Mutating a minibinder against a Streptomyces restriction endonuclease

The target is a restriction endonuclease from Streptomyces, possibly a single domain of it.

Target sequence: MDGYADRRYAATRGAAAAAGGAVWGHRRQQQLTGDRVRQQALRYGLPQLDALHHRDFEYAIRDLMLRDGCTDARQIGGAGDNGADVLATDPLGRTWVIQAKHRNDGDRGPTIGTPDLQLVNGTARHTVLVVTNGRFTTHCPPLAQQLHMHLADRRTLSTWASGGRPLWELLPKIPPPRKGR

Starting binder sequence: MRSPFFLVFRTPDGGRTSLTVSTGSDRSTPAEARAEARRRAEAYARKHGLELERVINLSEDLSDEDEDLIEEINR

Here is the predicted structure of the unmutated complex.
């Protein structure tokens, strides 16, 4: 079952309601983390996310990182060394390298499999995330743990996009670094 | 500059709904991003039988009216 933390959050609005977006481009990025009204507007529902074109989905991910306090968050469209779509630095100084795997049919579209994870794994020096509005195969979580990367599936993305909590509060802890690193 | 816009629509039953989109590119002026957001909002309204009421650029200072509207819709 969805288990989607509804008991921890206030009511969800109907599926037609849309929420969320980011505020940036000015000297006001610090205001984004404290601005209650913009944080209310910086919410996305799953139906909205499903309907986006893939590039707009990448910008939605960037917007959510900005909302969470990653003031340098930027969409780069796969131009980086490891195919990242979004780069961001969180308030703890960690660099996030994010790949977005968008499915217009949401959880009814093709699954994301382990080959997709291997294409994004470029370096252990960054916090690596693969985000989808769809579903990962059951083989993805063990591989992600082995590769020290995070996965945000449809359920996690929905919680994250609905607002109120930064991404890193929703993700399982990464194992300690390998010896000698 | 690519900017997030909060789009507000009237529904046929007299209520409101919203959609957030980001438009423009790194090289777009605010006016170009707004024009694209309006075009997408109008297309969305036609597709879903809605009436476009407001286009709010979240990258700019928000008026009290816009803030109240965002809060009311997301309540």
């Amino acid at each position: 079952m969805d288990g989607y933390a509804d008991r921890r959050y206030a009511a969800t609005r109907g599926a037609a309601a849309a929420a969320g977006g980011a505020v940036w481009g000015h000297r006001r990025q610090q205001q984004l983390t404290g601005d209650r009204v913009r944080q209310q507007a910086l919410r996305y529902g799953l139906p909205q996310l499903d309907a986006l074109h893939h590039r707009d989905f990448e910008y939605a991910i960037r917007d959510l990182m900005l909302r969470d306090g990653c003031t340098d968050a930027r969409q780069i469209g796969g131009a980086g060394d490891n195919g990242a779509d979004v780069l961001a630095t969180d308030p703890l100084g960690r660099t996030w390298v994010i790949q977005a795997k968008h499915r217009n049919d949401g959880d009814r579209g093709p699954t994301i499999g382990t080959p997709d994870l291997q294409l994004v794994n470029g370096t252990a020096r960054h916090t690596v995330l693969v985000v989808t509005n769809g579903r990962f195969t059951t083989h993805c979580p063990p591989l992600a743990q082995q590769l020290h990367m995070h996965l945000a599936d449809r359920r996690t993305l929905s919680t994250w996009a609905s607002g109120g909590r930064p991404l890193w509060e929703l993700l399982p802890k990464i194992p300690p670094p390998r010896k000698g690193r | 500059m690519r900017s997030p816009f909060f789009l507000v629509f009237r529904t046929p039953d007299g209520g409101r709904t919203s959609l957030t989109v980001s438009t423009g590119s790194d090289r777009s002026t605010p006016a170009e991003a707004r024009a694209e957001a309006r075009r997408r909002a109008e297309a969305y309204a036609r597709k879903h039988g809605l009436e476009l009421e407001r286009v709010i650029n979240l990258s700019e200072d928000l008026s009290d009216e816009d803030e109240d509207l965002i809060e009311e819709i997301n309540r």

Every structure and every statement about binding here comes from computation, not measurement.

Variant 1. In the binder's second helix, E71 forms a salt bridge with target R36 and touches V37, while N74 rests against target Q40. What do E71S and N74D do together? Prediction: The pair is predicted to weaken binding, so the starting design remains the running best. The variant cannot be placed reliably on the target, and neither mutation can be singled out as the cause.

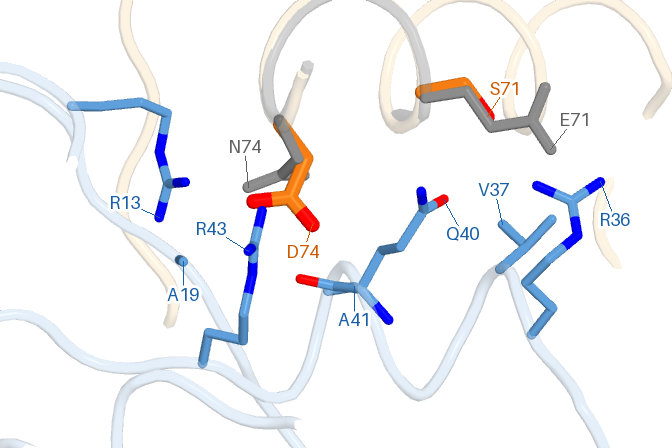
E71S and N74D are overlaid on the earlier pose near target R36, V37 and Q40, with old side chains gray, new ones orange and target residues blue. Throughout, dashed lines are the polar contacts of just the one model drawn; the discussion ignores those that don't recur across predictions.

Variant 2. Binder loop residue L62 lies against target R38. How does L62F fare? Prediction: Predicted binding is about the same, and the mutation is not kept. The larger ring reaches target G34 and V37 as well as R38, but the binder shifts, losing its L19 contact with target Q48 and its R40 salt bridge with target D56. Gains and losses may cancel.

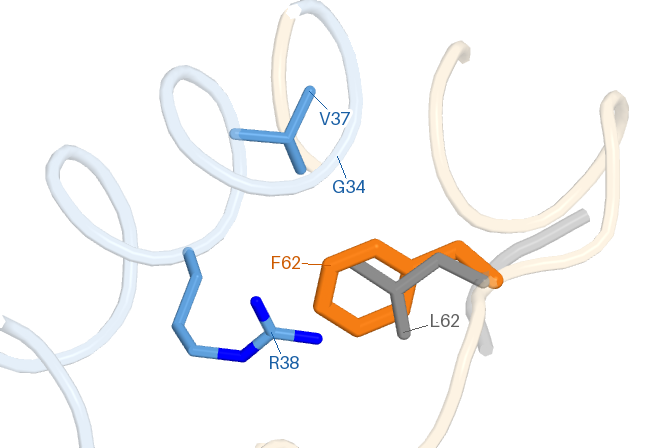
L62F is shown by target G34, V37 and R38, with the old binder overlaid on the new pose.

Variant 3. Near the binder's N-terminus, R2 forms a salt bridge with target D56 and leans on Y59. What follows from R2E? Prediction: The charge reversal is predicted to weaken binding and is dropped. No dependable pose emerges, but glutamate probably replaces attraction to D56 with repulsion.

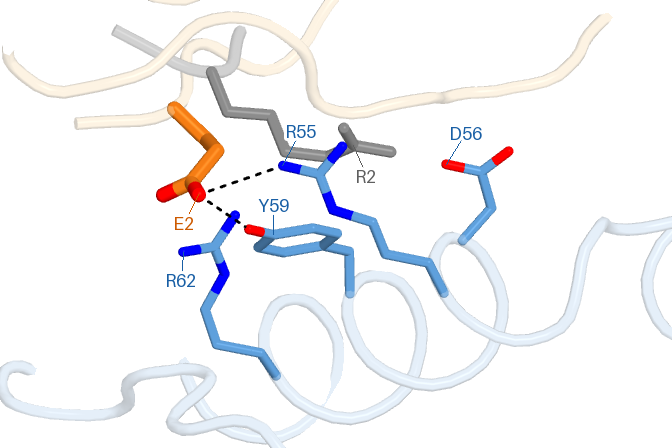
R2E is shown with target R55, D56, Y59 and R62.

Variant 4. Binder loop residue L58 touches target A41, and its backbone hydrogen-bonds to target R38. What is the effect of L58M? Prediction: Methionine is predicted to weaken binding, so leucine stays. The variant's placement is uncertain. Both residues are hydrophobic and offer the same backbone groups, so leucine's branched shape may be what suits this spot.

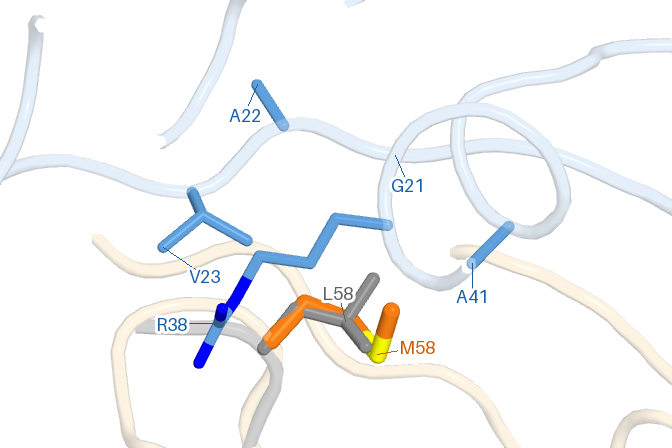
L58M is overlaid on the earlier pose near target R38 and A41.

Variant 5. P4, in the binder's first strand, grazes target D63, while S18, in its second, makes no lasting contact. What happens with P4M and S18N? Prediction: Together they are predicted to weaken binding, and neither is kept. There is no trustworthy pose to inspect. Losing proline's rigidity could matter, though the two effects cannot be separated.

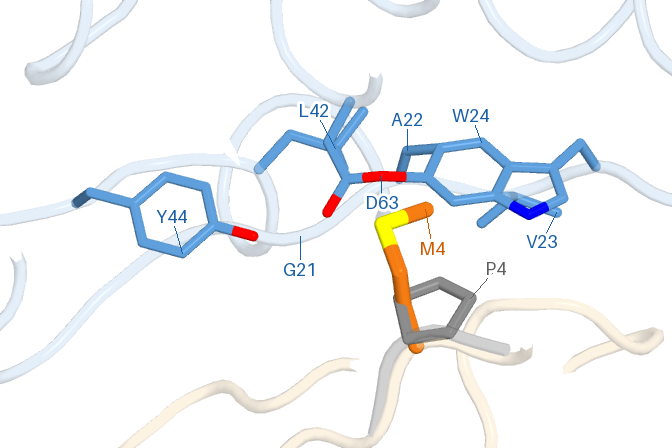
P4M is overlaid on the earlier pose near target L42, Y44 and D63.

Variant 6. E67, in the binder's second helix, rests against target V37. How does E67D compare? Prediction: This mutation is predicted to weaken binding and is discarded. The pose is uncertain, but aspartate keeps the charge while being one carbon shorter, so it may cover V37 less well. It also tends to be less favorable in helices.

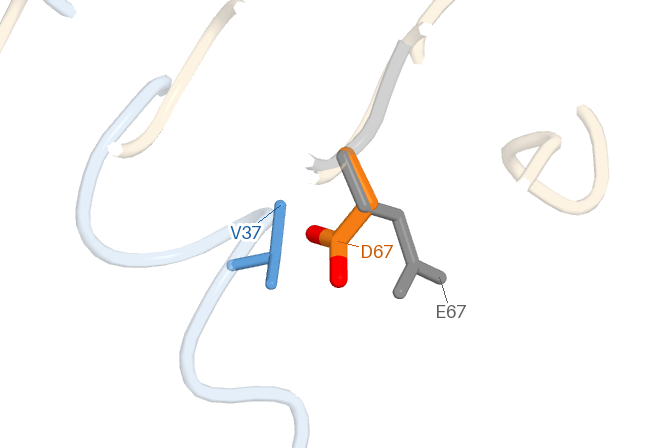
E67D is overlaid on the earlier pose beside target V37.

Variant 7. With binder E67 still against target V37, what does E67Y do? Prediction: Binding is predicted to change little, and E67 stays. The variant has no reliable placement, so its contacts are unknown. Taken with E67D, this tentatively suggests that reach matters more here than charge.

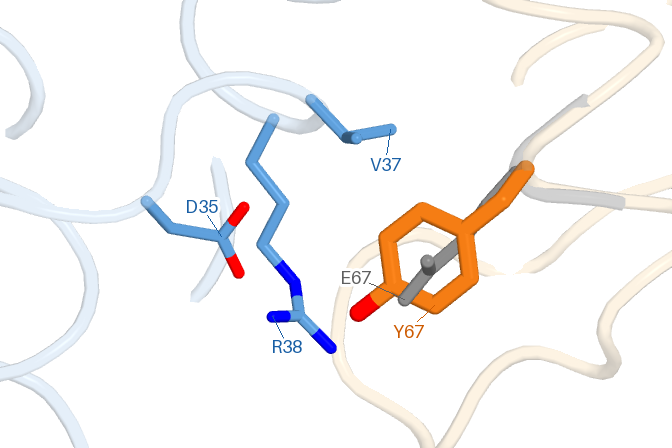
E67Y is overlaid on the earlier pose near target D35, V37 and R38.

Variant 8. Binder R2 pairs with target D56 and touches Y59, while binder E71 pairs with target R36 and touches V37. What comes of R2M with E71Q? Prediction: The combination is predicted to weaken binding and is not adopted. No convincing pose is found. Neither neutral replacement can form a salt bridge, and the R2E result makes position 2 a plausible, though unproven, cause.

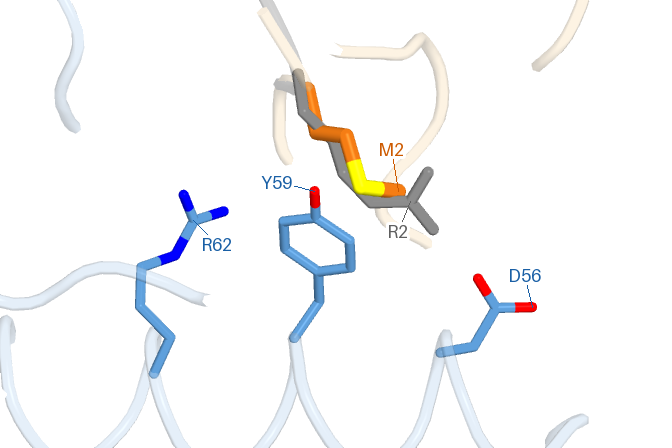
R2M is overlaid on the earlier pose near target D56, Y59 and R62.

Variant 9. Binder R2 contacts target D56 and Y59, whereas binder S18 has no regular partner. How do R2Y and S18F fare? Prediction: These mutations are predicted to weaken binding, leaving the running best unchanged. The binding mode is unresolved. Tyrosine might stack with Y59 but offers D56 no positive charge, and S18F could also contribute.

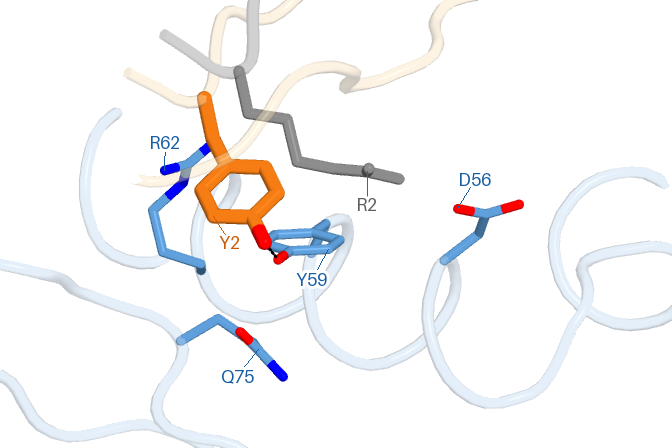
R2Y is shown with target D56, Y59 and R62.

Variant 10. L19, in the binder's second strand, touches target Q48, and binder E71 contacts target R36 and V37. What is the result of L19R with E71T? Prediction: The pair is predicted to strengthen binding, and both mutations enter the running best. R19 still lies against Q48, while T71 only brushes target V37 and Q40. The binder shifts, bringing its L62 onto V37 and breaking its R40 salt bridge with target D56. The new seating may explain the gain, but neither mutation can be credited alone. The salt bridge to R36 appears dispensable.

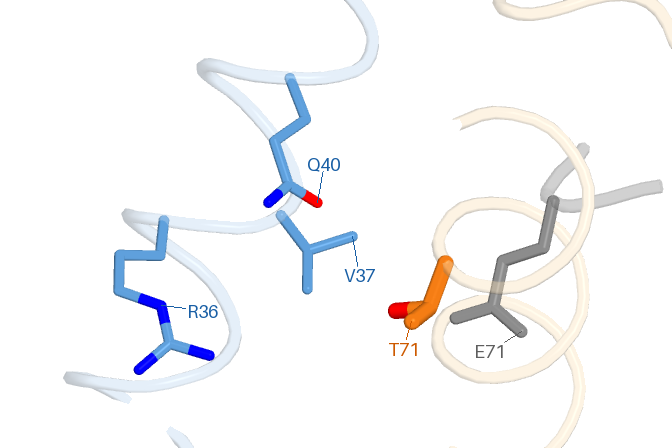
E71T is shown with target R36, V37 and Q40.

Variant 11. Binder R2 still engages target D56 and Y59, and I70, in the binder's second helix, covers target V37 and A41. What do R2Y and I70L do? Prediction: They are predicted to weaken binding greatly, and both are rejected. The variant finds no reliable pose. It again removes the charge facing D56, and leucine's different branching may fit V37 and A41 less well, but the share of each is unknown.

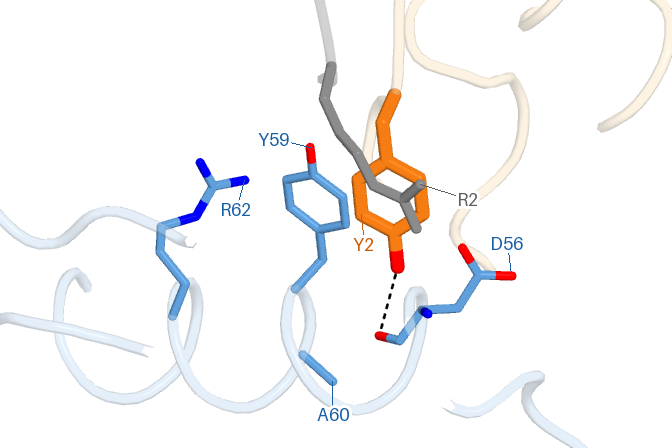
R2Y is shown with target D56, Y59, A60 and R62.

Variant 12. Binder L58 touches target A41 and makes a backbone hydrogen bond to R38, which binder loop residue D61 lightly contacts. What about L58R with D61N? Prediction: The pair is predicted to weaken binding sharply and is dropped. With the pose uncertain, one possible reason is electrostatic: the loop gains a positive charge and loses a negative one beside positively charged R38. Losing leucine's shape could also count, as with L58M.

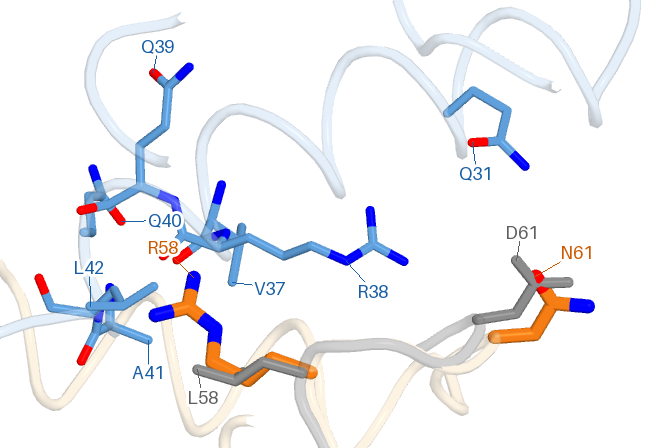
L58R and D61N are overlaid on the earlier pose near target R38, A41 and L42.

Variant 13. In the running best, binder P4 sits against target L42. How does P4F fare? Prediction: Phenylalanine is predicted to weaken binding by a wide margin, so proline stays. No dependable placement is found. Both larger replacements tried here accompany a loss, suggesting that the site needs proline's compactness or its backbone constraint.

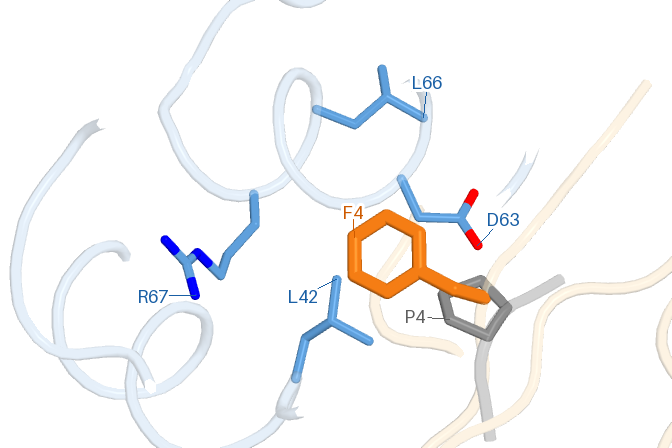
P4F is shown with target L42, D63, L66 and R67.

Variant 14. T20, in the binder's second strand, hydrogen-bonds to the backbone of target A41 and touches Y44, while its own backbone bonds to target Q48. What does T20V do? Prediction: Valine is predicted to strengthen binding and joins the running best. It keeps the Y44 contact and the bond to Q48 but loses the bond to A41. A methyl replaces the hydroxyl with little change in shape, so a nonpolar surface beside Y44 is probably worth more than that hydrogen bond.

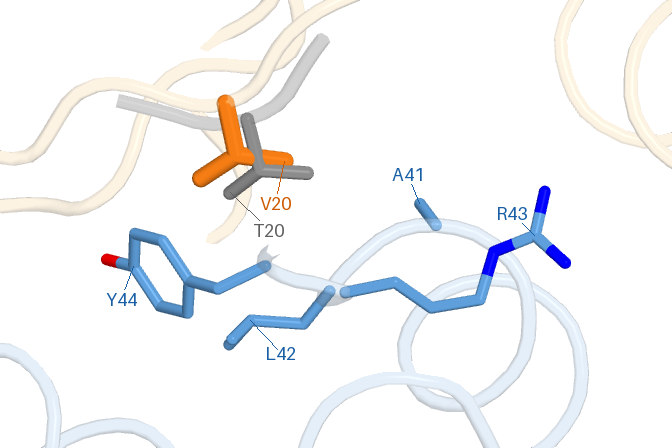
T20V is shown with target A41, L42, R43 and Y44.

Variant 15. R40, in the binder's first helix, now only grazes target D56. What follows from R40E? Prediction: The mutation is predicted to strengthen binding and is carried forward. E40 has no persistent target contact, but binder D26 gains a hydrogen bond to target Y59, and binder L58 settles against target R38. The benefit seems indirect, and the contacts do not show how the mutation brings it about.

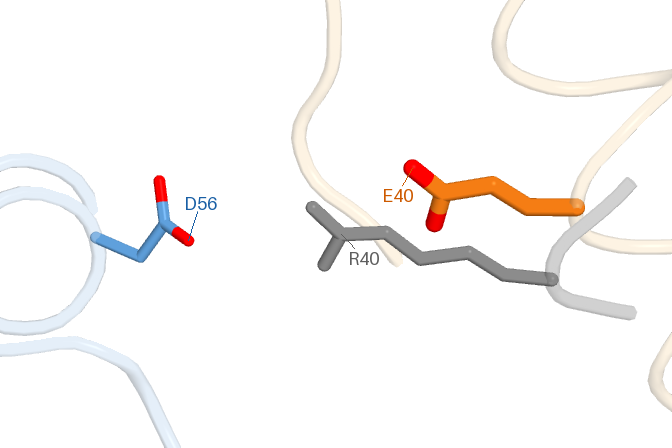
R40E is shown with target D56.

Variant 16. N74, near the binder's C-terminus, lightly touches target Q40 and A41. What is the effect of N74L? Prediction: Predicted binding holds roughly level, and N74 is retained. Leucine makes fuller contact with both residues, but extra packing here seems to add little.

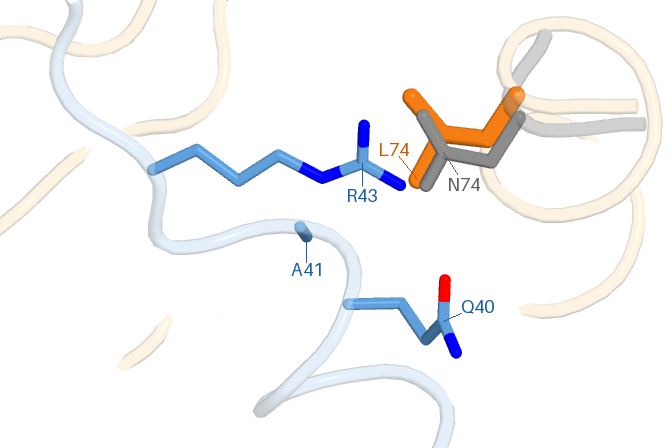
N74L is shown with target Q40, A41 and R43.

Variant 17. F6, in the binder's first strand, lies against target A41. How does F6Y compare? Prediction: Tyrosine is predicted to leave binding about unchanged and is not kept. Its ring still meets A41, while the pose shifts and binder L58 loses its packing against target R38. The added hydroxyl appears to offer no net advantage.

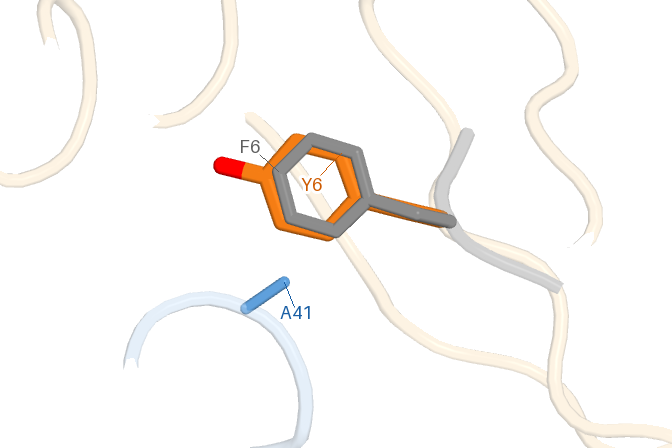
F6Y is shown with target A41.

The overall best is variant 15, which carries L19R, T20V, R40E and E71T. It is predicted to bind far more strongly than the starting design, with a confidently modelled interface.

Final binder sequence: MRSPFFLVFRTPDGGRTSRVVSTGSDRSTPAEARAEARREAEAYARKHGLELERVINLSEDLSDEDEDLITEINR

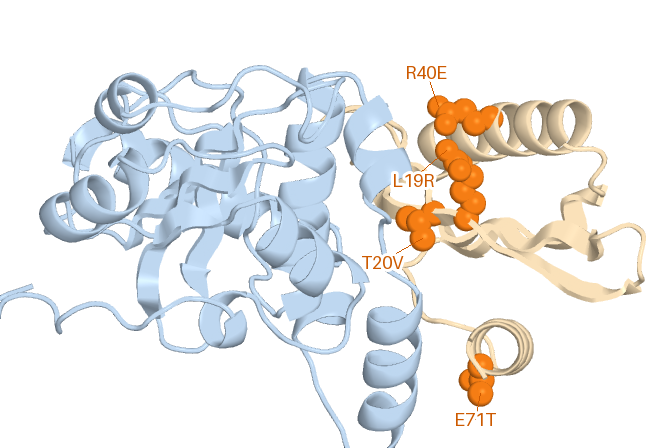
The whole final complex is shown with the target pale blue, the binder pale orange and the side chains that differ from the start as orange spheres.

The predictions favor covering the target's V37, R38, A41 and L42 with well-fitting, mostly nonpolar side chains: binder P4, F6, L58, L62 and I70. Aromatic alternatives at binder positions 6 and 62 are tolerated without gain, and position 67 seems to need more reach than aspartate offers. Beside target Y44, valine is favored over threonine at binder position 20.

On the polar side, the predictions favor arginine at binder position 2, facing target D56 and Y59. Backbone hydrogen bonds link binder V20 to target Q48, binder L58 and E60 to target R38, and binder R2 to target R62. Binder S22 and D26 hydrogen-bond to target D63 and Y59, respectively, though neither is tested by mutation. The starting salt bridges from binder positions 40 and 71 are not needed: glutamate is favored at 40, as is threonine at 71 when combined with R19.

The predictions argue against replacing binder R2, enlarging P4, exchanging L58, shortening E67 to aspartate and, more tentatively, making the loop beside target R38 more positive.